# Nanobody variants against an HTH cro/C1-type domain-containing protein

Target sequence: MITRPSYLDVFCRRLKQARQAKGLSQKQLGIAAGIDEFVASTRINRYEKGVHEANIQIAQHLATVLGVPLAYLYTEDDELAELMLIFLVLAKPGRGEVMNVARRQRSE

Starting nanobody, numbered sequentially along its chain: QVQLVESGGGLVQAGGSLRLSCAASGRTSSIKQMGWYRQAPGKQRELVAAIKSDGGTKYGDFVKGRFTISRGNAKNTVYLQMNSLSVEDTAVYYCAAPTFDTGLDRLEHPILYLYWGQGTQVTVSS

Predicted complex (target, then binder):
């Protein structure tokens, strides 16, 4: 039995979670990401199941449609992935405060 | 990981009531708050209700006092009591959870919810 790489398992999980959060069907996501509407649902399902691996260009289109950083889709650490999403939705003052807190931990 | 399982959906007459349940399982120690979203065909997913670990709640504007979210004593279970239902409430209802307390004003950002249930259908007939 061939074990899938850990980054692929992470991608499958993150892709589905972000799609569900955006409220998109697999077909809707595929069309929005530029996949031909005739095969959009099938291609997204295969990406979510890990049957096919999206190349980096496709992964970037998916991330853009889902409103998440490309790196989020490959971030194994759940806490780090969540921090990315928090940072994404914060306004500049909030981002500055997060950075201040993080920098204080490093200097200690 | 965390799994969320909804139950209690179904067909109901206008004016009627339903009670939805959501049970969380897995690494539930990371769940600080839970919420309900809904999505009707052709519409975007919208917040119905959310509840924090401290008991604070938030409701979507369309709720207008008709729905109540509550937390069960049993381990990361939340309920949504829906009264005075109308046809406009017909939708798939989803349970969702972030891994931390995001504050009530951030509960309207669905992207911050890392865990989603499969959804339960609520159909209100006239």
């Amino acid at each position: 039995m061939i074990t899938r790489p850990s980054y692929l398992d992470v991608f499958c999980r993150r892709l589905k979670q972000a799609r569900q959060a955006k409220g998109l069907s697999q077909k809707q996501l595929g069309i929005a990401a530029g996949i031909d509407e005739f095969v959009a649902s099938t291609r997204i399902n295969r990406y979510e199941k890990g049957v096919h691996e999206a190349n980096i260009q496709i992964a970037q289109h998916l991330a853009t449609v889902l409103g998440v950083p490309l790196a989020y889709l490959y971030t194994e650490d759940d806490e780090l992935a969540e921090l990315m999403l928090i940072f994404l939705v914060l306004a500049k003052p909030g981002r500055g405060e997060v950075m201040n807190v993080a920098r204080r931990q490093r200097s200690e | 990981q965390v799994q969320l399982v909804e139950s209690g959906g179904g067909l109901v007459q206008a004016g009627g009531s339903l009670r939805l349940s959501c049970a969380a399982s897995g690494r539930t120690s990371s769940i600080k708050q839970m919420g309900w979203y809904r999505q009707a065909p052709g519409k975007q997913r919208e917040l119905v209700a959310a509840i924090k670990s401290d008991g604070g709640t938030k409701y979507g504007d369309f709720v207008k006092g008709r729905f109540t979210i509550s937390r069960g004593n049993a381990k990361n279970t939340v309920y949504l009591q829906m009264n005075s239902l109308s046809v406009e409430d017909t939708a798939v209802y989803y349970c969702a959870a972030p891994t931390f307390d995001t504050g009530l004003d951030r509960l309207e950002h669905p992207i911050l919810y890392l865990y989603w249930g499969q959804g339960t259908q609520v159909t209100v007939s006239s």

Nothing here is measured: all structures and effects on binding are computed predictions.

## CDR3 around the target's Q17 and E82

What is the likely effect of the binder mutation L114G?

Result: Likely no real change in binding, so the starting nanobody remains the working design. L114, in the binder's CDR3 loop, rests against target E82. Glycine gives up that contact and forms a backbone hydrogen bond to target Q17. Elsewhere, binder T99 loses a hydrogen bond to target E82, and binder F100 trades target I86 for D78. These gains and losses may roughly cancel.

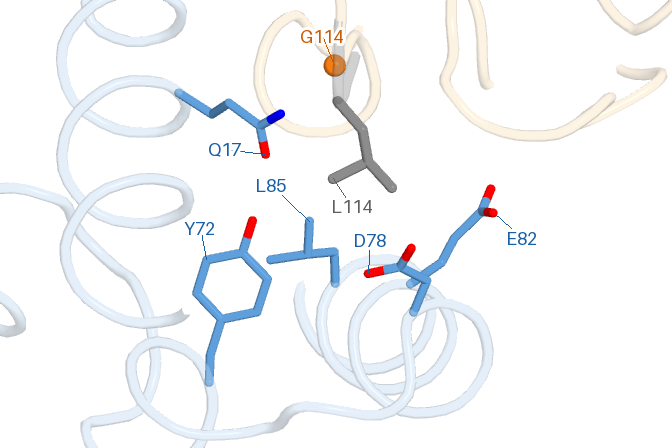
L114G, with the old side chain in gray, the new residue in orange and target Q17, Y72, D78, E82 and L85 in blue. These views use one predicted model apiece and draw its polar contacts as dashes; a bond that most other predictions lack is treated as absent in the text.

Would F100I leave the nanobody binding any differently from the working design?

Result: No, predicted binding is essentially the same, and F100 stays. Both phenylalanine and isoleucine lie against target E82 and I86 from this CDR3 position. That suggests a branched hydrophobic side chain can do the aromatic ring's job.

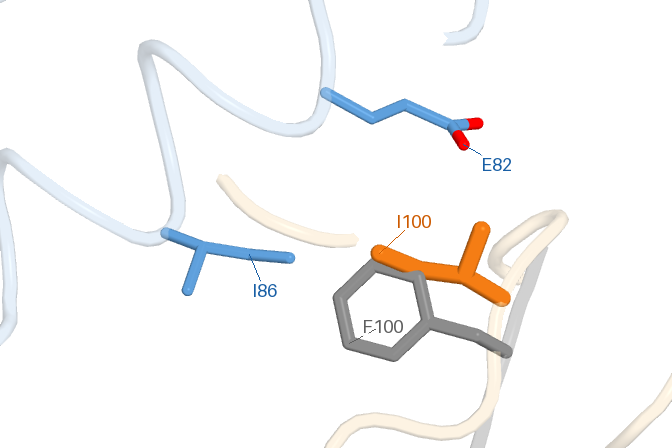
F100I beside target E82 and I86.

A colleague thinks L114H changes binding to the target. Is that so?

Result: Yes, the variant is predicted to bind more poorly and is set aside. Leucine contacts target E82, but the histidine variant has no reliable modelled pose. A rigid, polar ring may suit this spot badly, though there are no contacts to confirm it.

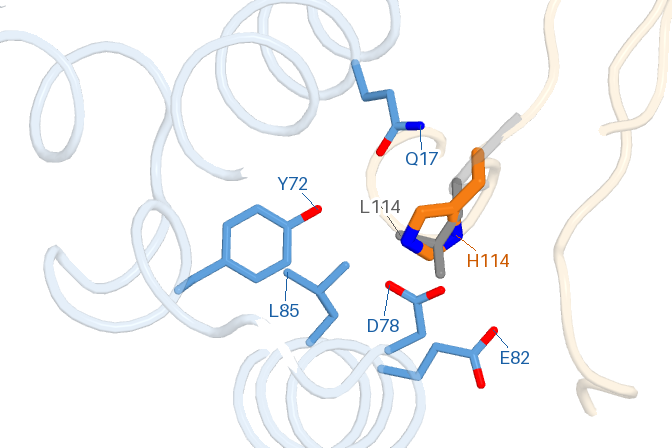
L114H among target Q17, Y72, D78, E82 and L85.

Does Y115T alter the binder's affinity for the target?

Result: Yes, predicted affinity falls sharply, so Y115 stays. This CDR3 tyrosine only grazes target D78, and the threonine variant cannot be placed with confidence. So faint a contact does not explain the loss. The large ring may instead help support the loop's shape.

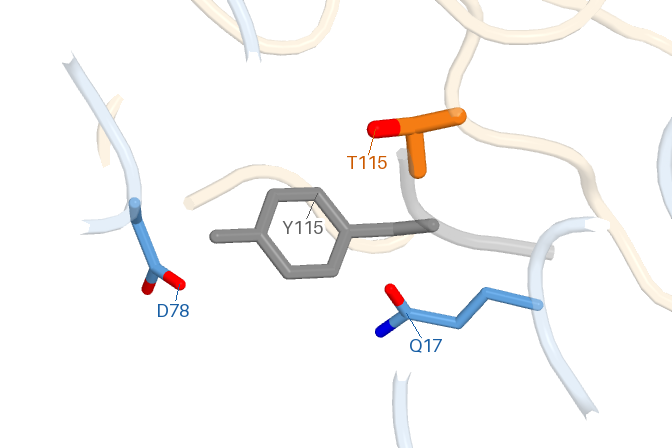
Y115T with target Q17 and D78.

In what direction, if any, would L114M move binding?

Result: Upward, by prediction, and L114M enters the working design. Where leucine leans on target E82, methionine settles against target Q17. Its unbranched, flexible side chain plausibly fits along the helix carrying Q17 more easily than a forked one.

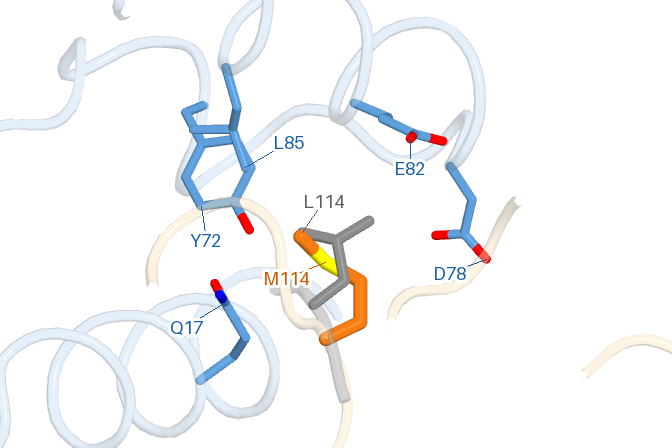
L114M among target Q17, Y72, D78, E82 and L85.

What is the verdict on M114I: tighter, looser or the same binding?

Result: Looser, as modelled, so M114 stays. Isoleucine still touches target Q17, but the hydrogen bonds that the backbones of binder I111 and Y113 make to Q17 in the working design disappear. Isoleucine branches close to the main chain and may nudge the loop out of alignment.

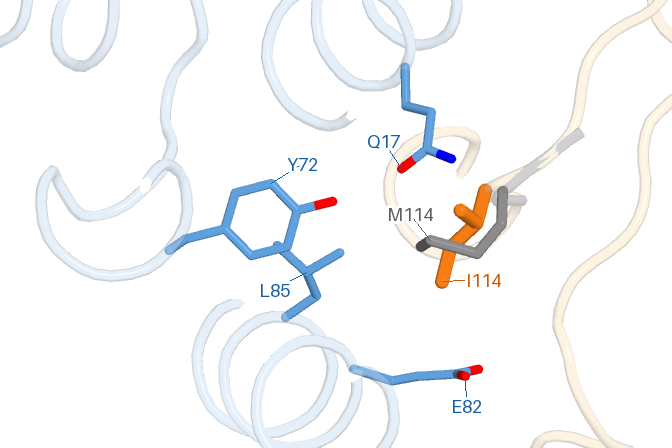
M114I with target Q17, Y72, E82 and L85.

What is the likely effect of F100K?

Result: Likely a large loss in binding, and the mutation is dropped. In the working design, F100 lies against target E79 and E82, whereas the lysine variant has no dependable pose. A positive charge might seem suited to two glutamates, but their side chains also offer nonpolar carbon, which phenylalanine may cover better.

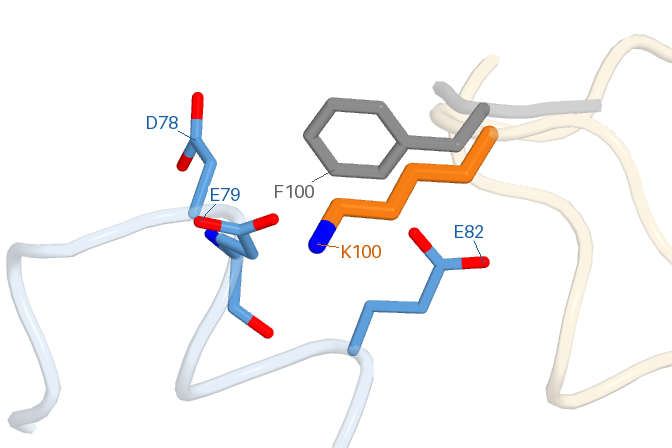
F100K, laid onto the earlier design's pose, with target D78, E79 and E82.

## CDR3 and the target's hydrophobic surface

Would I111L leave the nanobody binding any differently?

Result: Yes, it is predicted to bind far more weakly, so I111 stays. This CDR3 isoleucine nestles against target A18, V68 and L85 while its backbone hydrogen-bonds to target Q17. The leucine variant yields no trustworthy pose. Since the two residues share size and hydrophobic character, the site probably selects for where the side chain branches.

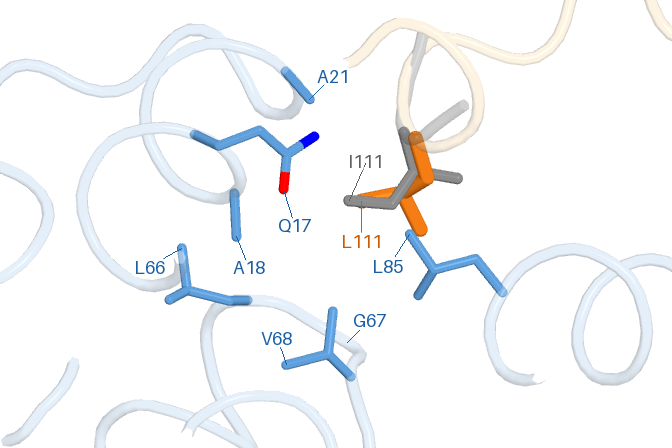
I111L among target Q17, A18, A21, L66, G67, V68 and L85.

Is a colleague right to think that R106S changes binding?

Result: No, computed binding is comparable, and the working design is unchanged. Arginine at this CDR3 position rests on target I86, while serine makes no lasting contact with the target. The arginine's contact therefore seems to bring little net benefit.

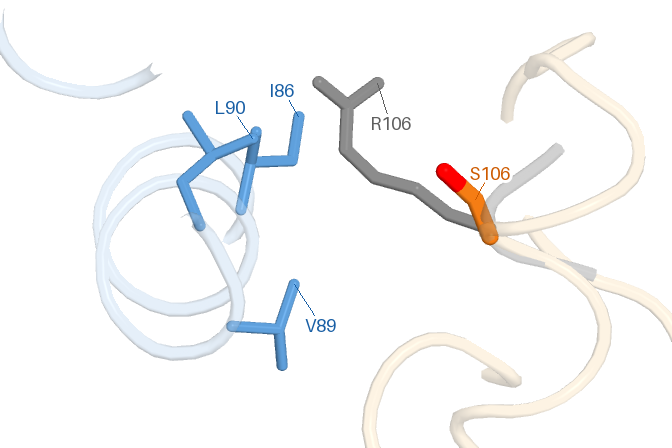
R106S with target I86, V89 and L90.

Does M114S alter affinity for the target?

Result: Yes, predicted affinity decreases, and methionine is retained. Serine only brushes target Q17, against which methionine sits, and binder I111 and Y113 lose their backbone hydrogen bonds to that residue. A short polar side chain may be unable to brace this stretch of the loop.

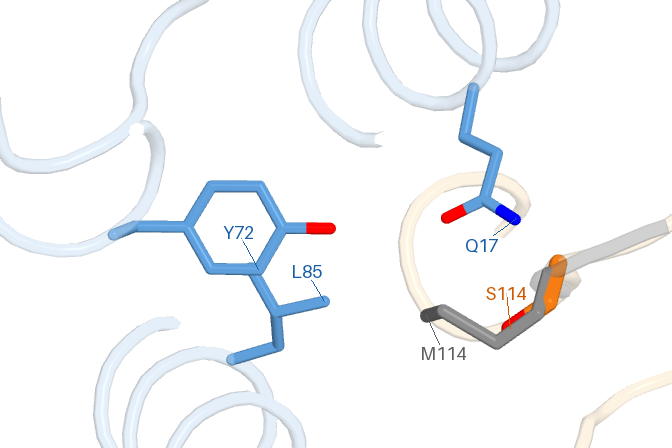
M114S with target Q17, Y72 and L85.

In what direction, if any, would R106L move binding?

Result: Strongly upward in the prediction, making the working design R106L+L114M. Arginine's contact with target I86 gives way to a light touch of leucine on target V89 and L90, and binder P110 loses contact with target A21. These contacts hardly explain so large a gain. Still, a hydrophobic neighborhood plausibly suits leucine better than either charged arginine or polar serine.

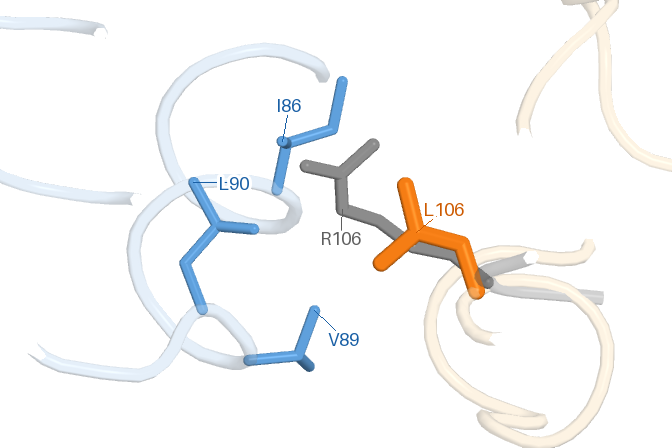
R106L with target I86, V89 and L90.

## CDR3 on and off the contact surface

What is the verdict on D105E: tighter, looser or the same?

Result: The same, as computed, so D105 stays. Neither acidic residue holds a steady contact with the target from this CDR3 position. Binder P110 regains its contact with target A21, without evident benefit. Lengthening the side chain while keeping its charge seems to matter little here.

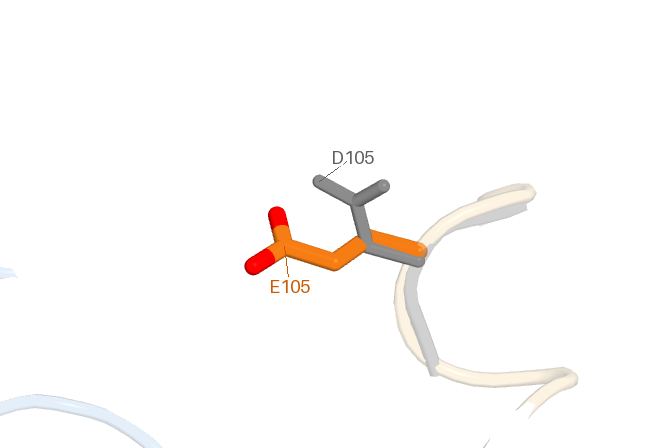
D105E, with no target residue near enough to be drawn.

What is the likely effect of M114I now that the binder carries L106?

Result: Likely a loss in binding, as before, and M114 is kept. Both side chains meet target Q17, but with isoleucine the backbone hydrogen bond from binder Y113 to Q17 is lost. The preference for methionine thus appears to hold with either arginine or leucine at binder position 106.

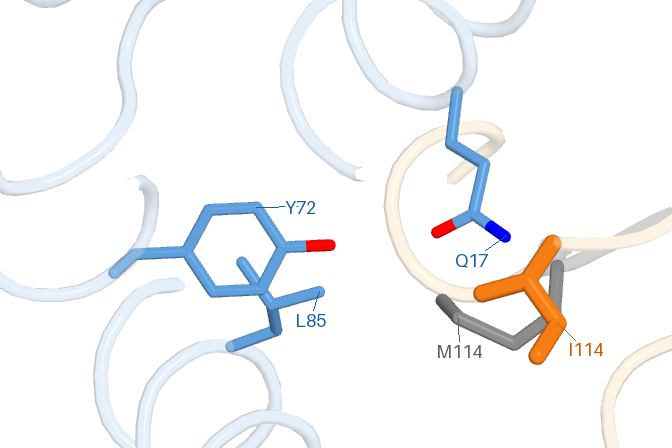
M114I with target Q17, Y72 and L85.

Would P98I leave the nanobody binding any differently?

Result: Yes, it is expected to bind more strongly, and the working design becomes P98I+R106L+L114M. Neither residue at this position near the start of CDR3 keeps a contact with the target. Binder P110 returns to target A21, but that also happens with D105E, so it is unlikely to be the whole reason. Removing proline's backbone constraint may let the loop settle more favorably.

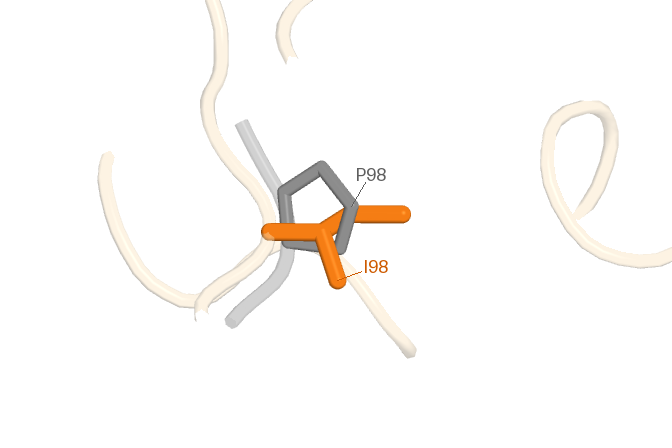
P98I, with no target residue near enough to be drawn.

A colleague expects F100R to change binding. Do the predictions agree?

Result: Yes, modelled binding is far poorer, and F100 stays. Phenylalanine here covers target E82 and I86. Arginine lies against target E79 and E82 and forms salt bridges with both, but leaves I86. Those bridges may not repay the cost of stripping water from charged groups and giving up nonpolar contact. This reading also fits the predicted loss with lysine and tolerance of isoleucine.

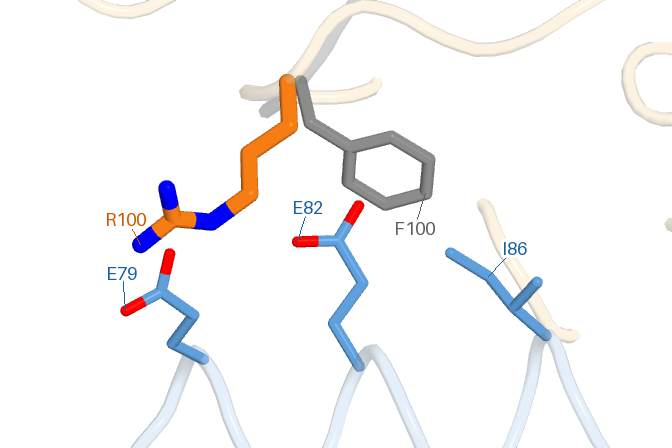
F100R with target E79, E82 and I86.

Does H109I alter affinity for the target?

Result: Yes, predicted affinity drops steeply, so H109 stays. Histidine and isoleucine both sit against target V89, so the contacts leave the loss unexplained. Histidine's flat, polar ring may support a CDR3 conformation that isoleucine disturbs.

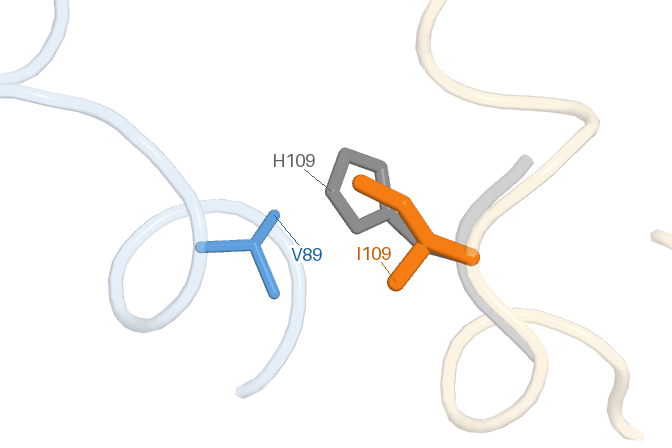
H109I beside target V89.

## The whole interface

The best design overall is P98I+R106L+L114M. It is predicted to bind far better than the starting nanobody, and its interface is modelled with confidence.

Final sequence: QVQLVESGGGLVQAGGSLRLSCAASGRTSSIKQMGWYRQAPGKQRELVAAIKSDGGTKYGDFVKGRFTISRGNAKNTVYLQMNSLSVEDTAVYYCAAITFDTGLDLLEHPILYMYWGQGTQVTVSS

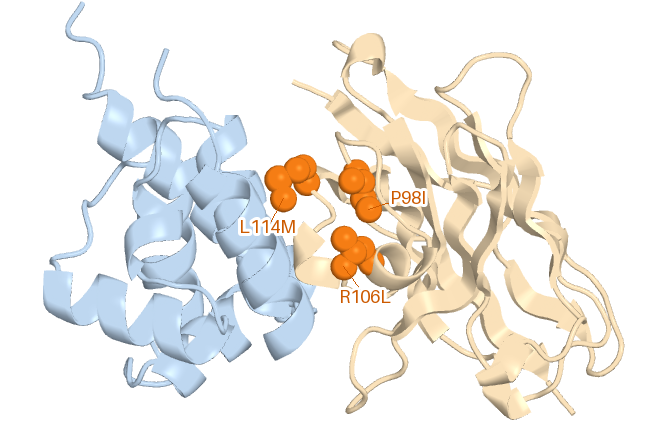
The final complex, with the target in pale blue, the binder in pale orange and the side chains that differ from the start as orange spheres.

The predictions favor a CDR3 that combines well-fitted nonpolar side chains with backbone hydrogen bonds to target Q17. Binder I111 and Y113 supply those bonds, and flexible M114 lies against the same glutamine. Binder I111 also covers target A18, V68 and L85, while position 100 calls for a hydrophobic residue, phenylalanine or isoleucine, against target E82 and I86.

Other modelled contacts come from positions that no variant tests. Binder L112 meets target L85 and I86, and binder P110 meets target A21. In the framework, Q39 and R45 hydrogen-bond to the backbones of target G23 and Q20 respectively, and W116 rests on target Q20 and A21.

The predictions also favor binder I98, L106, H109 and Y115, even though their direct contacts are limited or absent. They argue against lysine or arginine at 100 despite the nearby acidic residues, against histidine, isoleucine or serine at 114, and against I111L, H109I and Y115T. Hydrophobicity alone is not enough in these models: the side chain's shape also has to suit its position.